Biochemist: The target is a CENP-V/GFA domain-containing protein: MVPEGETVEGGCLCGAIRYKLTGPTLYCTQCCCIDCQKATGTGHTTIIGIHRDQLDVAGSPKIYTTHGDTGGRVNRHFCGECGGRLYTSGDLPGPIVMVQAGSLDDPNVVTPSTVIYTKDATQWDRFDPALPAFPAMGKRSPEAQAALDEIKRRPVTTAVM

The starting design is a 63-residue minibinder: STEKLYIDILDFMINELKKYDSEAAKILIEKAESTKKNFKESRVLLLDAMNDFFQFIEAVHNQ

How does it sit?

Structural biologist: Binder helix 1 lies against target H51 and the stretch from L92 to I96. Helix 2 meets the target helix carrying E143 and E150, while helix 3 runs from target L26 past M137 to V156. All structures and binding outcomes here are predicted, not measured.

Biochemist: Binder I27, in helix 2, grazes target E143. Does the I27H candidate hold on more tightly?

Structural biologist: Seemingly not; its predicted grip stays similar. Histidine settles against target E143 without evident benefit, so the starting design remains the incumbent.

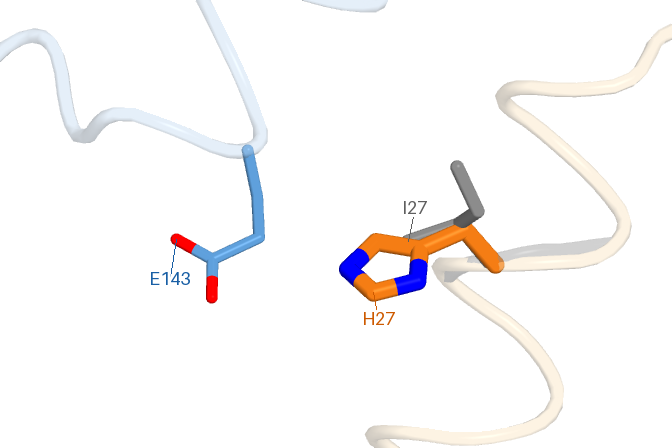
I27H beside target E143, with the old side chain gray, the new one orange and target residues blue. Dashes in these pictures mark polar contacts in a single prediction; the discussion ignores those that don't recur across predictions.

Biochemist: Binder F12 covers target L92 through P95, E23 has a backbone hydrogen bond to target E150, and D48 skims target S141. Up, down or flat: how does F12L/E23R/D48G affect binding?

Structural biologist: Far down, as modelled. No reliable pose emerges, and this candidate alone cannot say which edit is responsible.

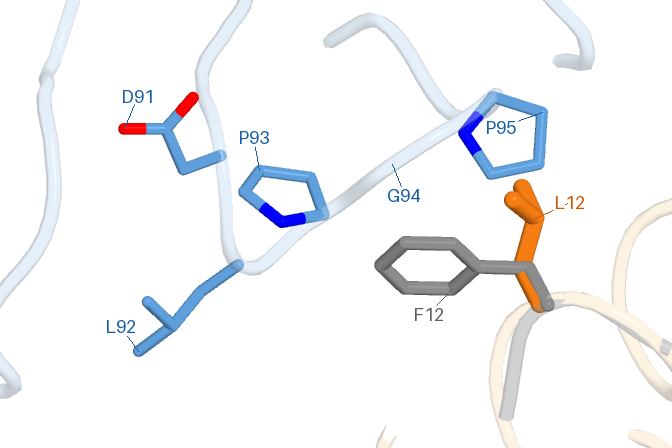
F12L laid onto the earlier pose, beside target D91 through P95.

Biochemist: Binder Y20, in a loop, rests on target V156. Does Y20E bind more tightly than the incumbent?

Structural biologist: No, predicted binding is essentially unchanged. Glutamate finds no steady partner, and neighboring hydrogen bonds to target E150, T157 and A159 disappear, suggesting this loop contributes little. Tyrosine stays.

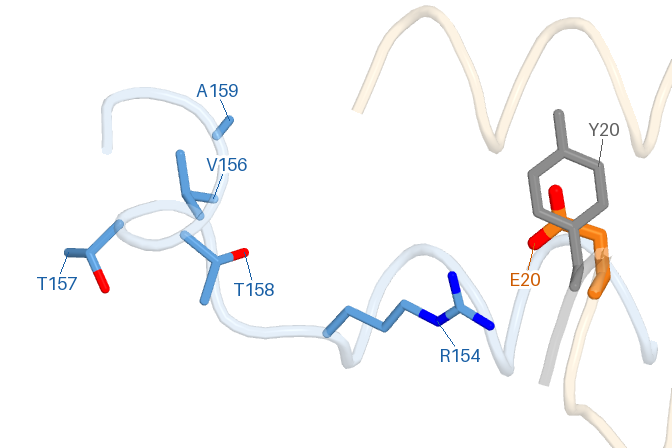
Y20E near target V156, T157 and A159.

Biochemist: In which direction does F12L alone push binding, removing the ring from target L92 through P95?

Structural biologist: Steeply downward in the prediction, again without a dependable pose. This edit suffices to explain the earlier collapse. Leucine is hydrophobic too, but probably cannot replace a broad ring lying across proline and glycine.

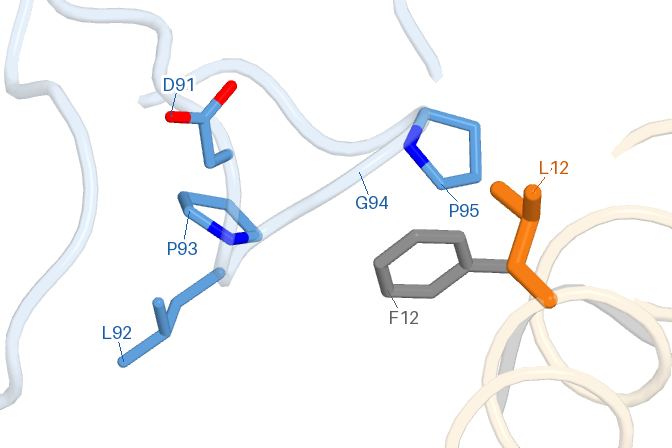
F12L superimposed on the earlier pose, near target L92, P93, G94 and P95.

Biochemist: Binder S22 contacts target E150 and V156, F54 meets target P93 and M137, and Q63 touches target I151, P155 and V156. Would S22Q/F54Y/Q63E be an upgrade?

Structural biologist: More of a wash, computationally. Y54 meets target L92 and M137, Q22 only brushes target E150, and E63 keeps just target I151. Gains and losses might cancel; the incumbent stands.

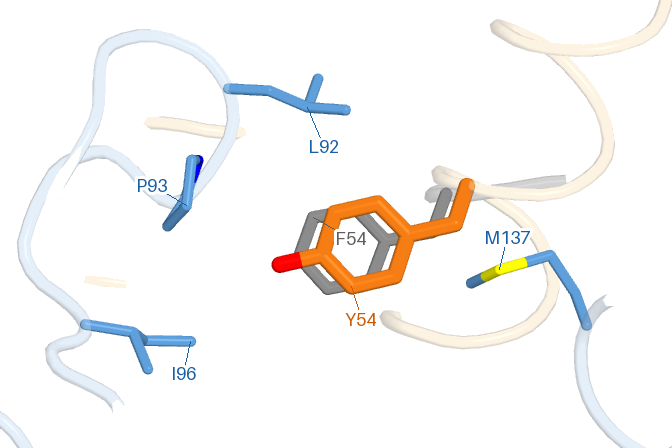
F54Y among target L92, P93 and M137.

Biochemist: Does F54M, replacing that same helix 3 ring against target P93 and M137, tighten the hold?

Structural biologist: Seemingly yes; predicted binding improves, making this the incumbent. Methionine lies against target L92 and M137. Tyrosine reached both too, so the advantage may be a flexible chain's better fit, although helix 2 contacts also rearrange.

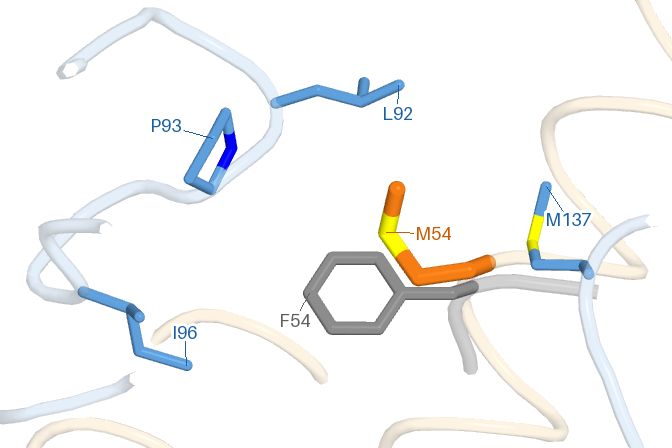
F54M among target L92, P93 and M137.

Biochemist: Binder L5, in helix 1, leans on target H51 and Q54. Up, down or flat for L5R?

Structural biologist: Flat, by prediction. Arginine keeps both partners, perhaps because its long stem substitutes for leucine. It isn't carried forward.

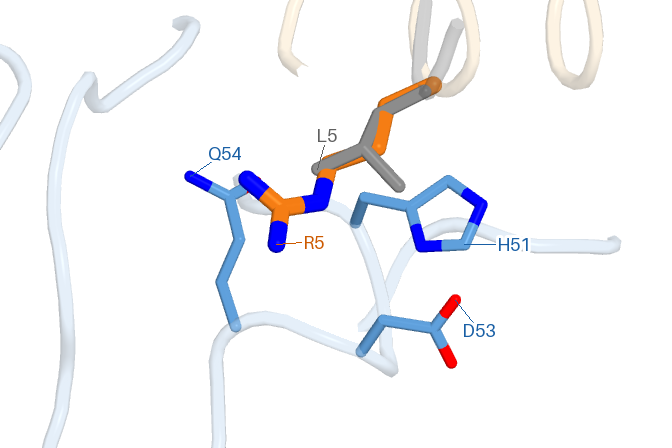
L5R beside target H51, D53 and Q54.

Biochemist: Binder Q55 touches target M137 and hydrogen-bonds to target R140 and the K139 backbone; binder E58 hardly reaches target Y117 and M137. Does Q55H/E58Y bind more tightly than the incumbent?

Structural biologist: Yes, it is predicted to, and both edits are kept. H55 nestles against target M137, R140 and A144, hydrogen-bonding to the G138 and K139 backbone. Y58 covers target D69 and M137. The rings plausibly bury more surface, but their contributions can't be separated.

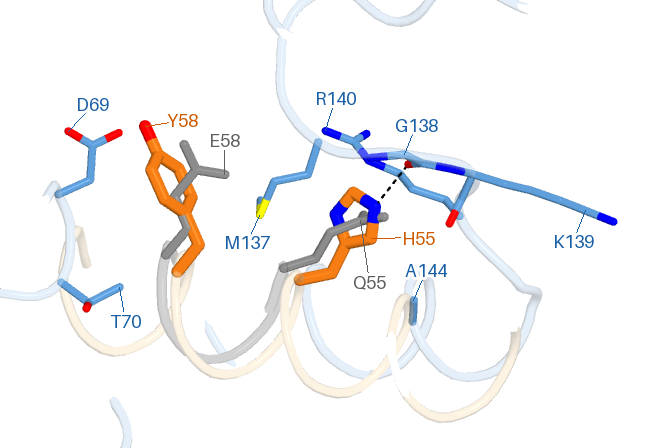
Q55H/E58Y near target D69, M137, G138 and R140.

Biochemist: Binder T35 has no lasting target contact, L47 meets target L26 and Y27, and H61 meets target T70. Which way does T35A/L47I/H61K push binding?

Structural biologist: Upward in the model, giving a new incumbent. A35 still lacks a partner, I47 retains only target L26, and K61 stays on target T70. Elsewhere, binder K31 gains a hydrogen bond to target S141 and binder N51 reaches target G138. The edited residues' own contacts don't explain the gain.

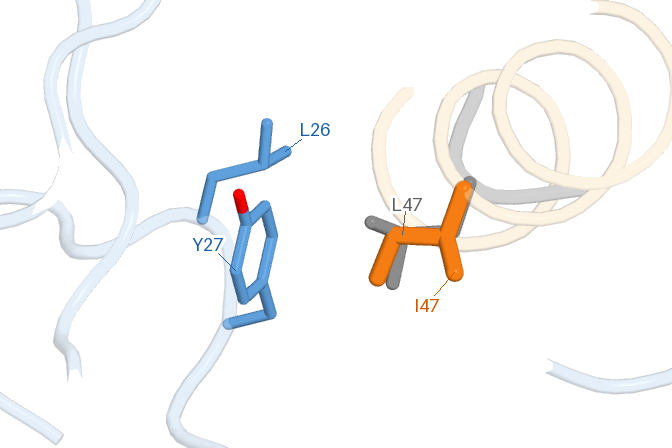
L47I beside target L26 and Y27.

Biochemist: Binder L5 still touches target H51 and Q54, and F53 sits against target L92. Would swapping in L5R/F53Y be an upgrade?

Structural biologist: No, a predicted downgrade. Both keep their partners, and Y53 adds a hydrogen bond to the target L92 backbone, but binder R43 and I47 lose packing against target L26. Burying a hydroxyl may cost more than it repays, though neither edit is isolated on this incumbent.

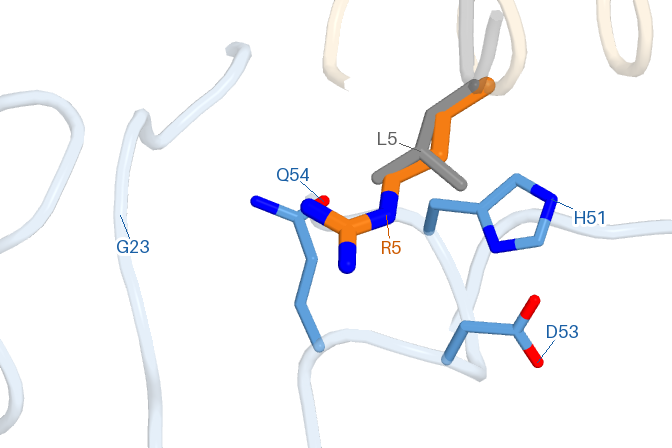
L5R near target G23, H51 and Q54.

Biochemist: In helix 3, M54 touches target L92 and M137, I57 target T70 and L92, and Y58 target D69 and M137. Does M54F/I57M/Y58E hold on more tightly?

Structural biologist: Seemingly not; its modelled grip loosens greatly. F54 adds target P93, M57 loses target T70, and E58 trades target D69 for a hydrogen bond to Y117. Two edits undo parts of earlier gains, suggesting that fit around target M137 matters, though I57M may share the blame.

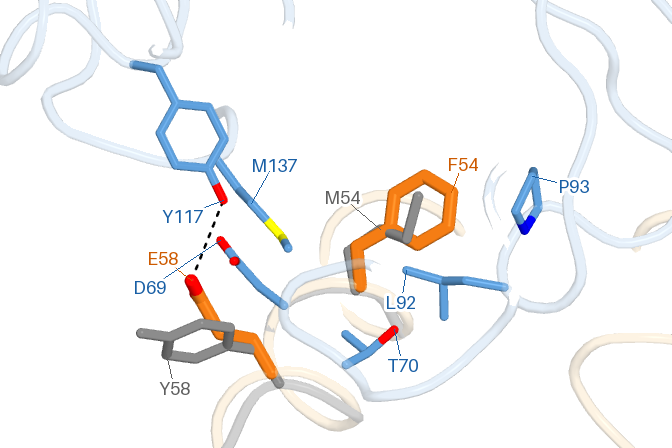
Y58E and M54F near target D69, L92, Y117 and M137.

Biochemist: Binder F12 now covers target L92, G94 and P95, while M54 bridges target L92 and M137. Up, down or flat for F12L/M54W?

Structural biologist: Sharply down, as computed, with no trustworthy pose. F12L was already damaging alone, so this says little about tryptophan.

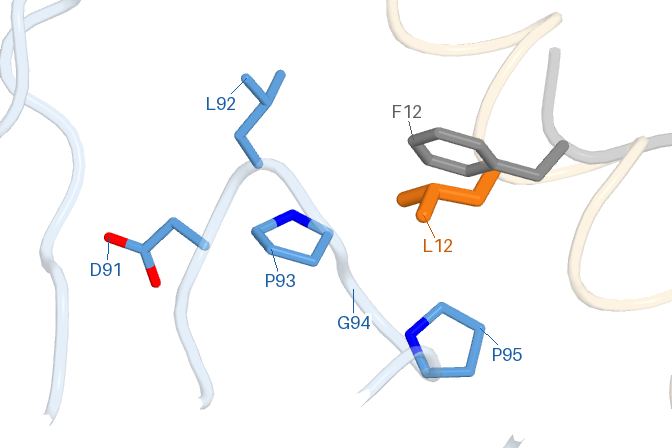
F12L beside target D91 through P95.

Biochemist: Binder L28, in helix 2, rests against target E143. Does L28H bind more tightly than the incumbent?

Structural biologist: No; predicted binding is weaker. Histidine makes no stable target contact, the pose shifts, and the binder's contacts from K19, Y20 and D21 with the target's tail are lost. A polar ring may disturb how helix 2 sits.

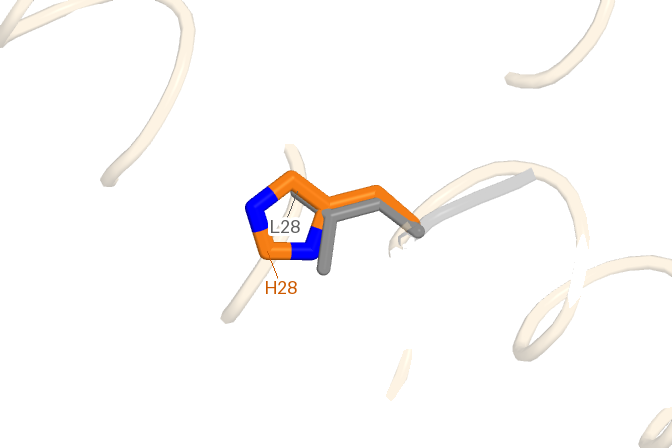
L28H, with the old binder laid onto the new pose.

Biochemist: Binder E23 begins helix 2 with a backbone hydrogen bond to target E150. Where does E23P push binding?

Structural biologist: Nowhere; the prediction stays put, as does the incumbent. Proline has no backbone NH and loses that bond, which appears dispensable.

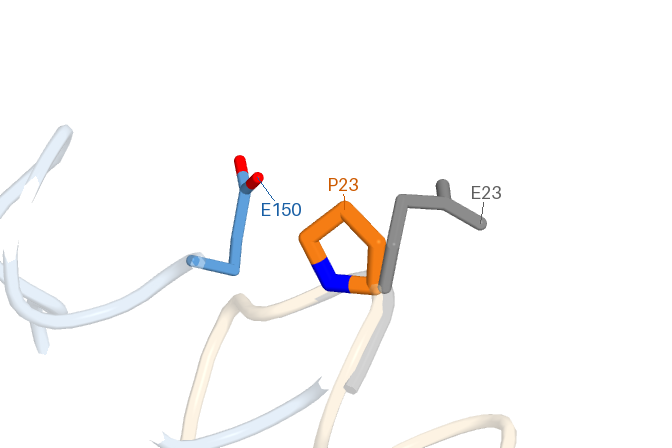
E23P beside target E150.

Biochemist: Binder D21 pairs backbones with target T157 and touches A159; binder N62 hydrogen-bonds to the target D69 backbone. Would D21E/N62H be an upgrade?

Structural biologist: No, an expected wash, so neither is kept. E21 preserves both contacts, unsurprisingly for the backbone bond, while H62 rests on target D69 instead of bonding.

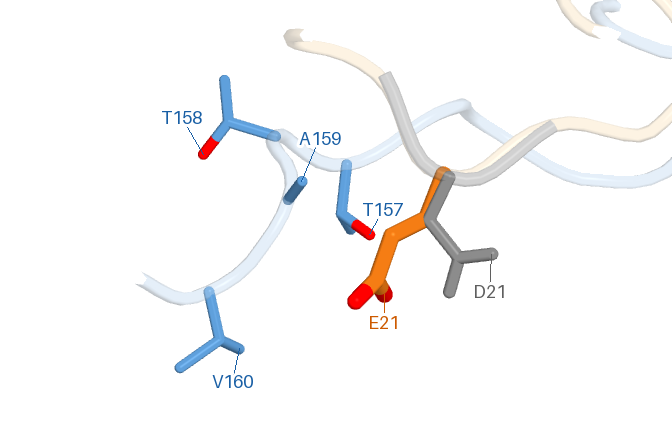
D21E alongside target T157 through V160.

Biochemist: With binder L5 on target H51 and Q54, and K61 on target T70, does L5R/K61N grip more tightly?

Structural biologist: Seemingly not; its computed grip loosens. Both retain their partners, and N61 even adds a hydrogen bond to the target T70 backbone, so contacts don't explain it. Asparagine's poorer helix propensity might contribute, but L5R can't be excluded.

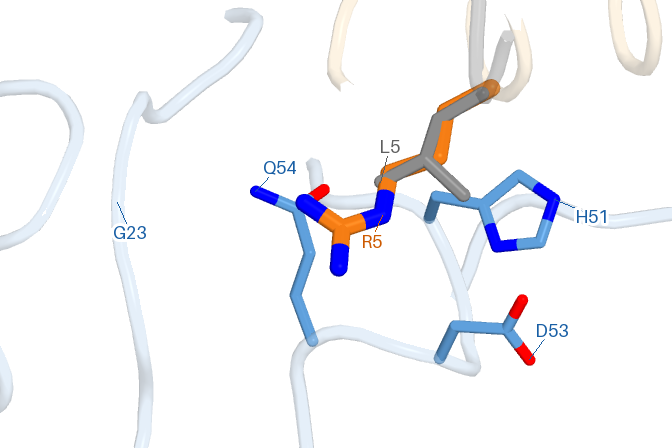
L5R with target H51, D53 and Q54.

Biochemist: Which design comes out best overall?

Structural biologist: The one carrying T35A/L47I/F54M/Q55H/E58Y/H61K, predicted to bind far better than the start, with a confidently modelled interface: STEKLYIDILDFMINELKKYDSEAAKILIEKAESAKKNFKESRVLLIDAMNDFMHFIYAVKNQ

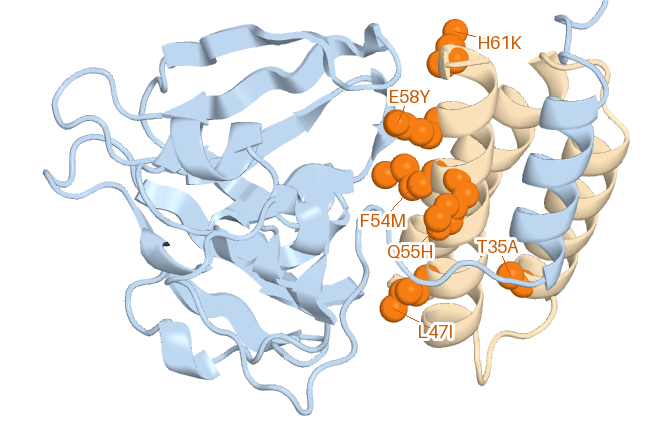
The final complex, with the target pale blue, the binder pale orange and side chains that differ from the start as orange spheres.

Biochemist: So what does this target want from a binder?

Structural biologist: Most clearly, the predictions favor phenylalanine at binder position 12, against target L92, G94 and P95, and flexible methionine at 54, between target L92 and M137. They favor the polar rings of binder H55 and Y58 together around target M137, and binder A35, I47 and K61 as a set.

They disfavor leucine at binder position 12 and histidine at 28, where hydrophobic leucine fares better. Binder Y53, M57 and N61 are suspect only from combinations. Edits at binder positions 20, 23 and 27 change little, and an added hydrogen bond guarantees nothing: predicted binding seems to depend more on close packing around target L92 and M137.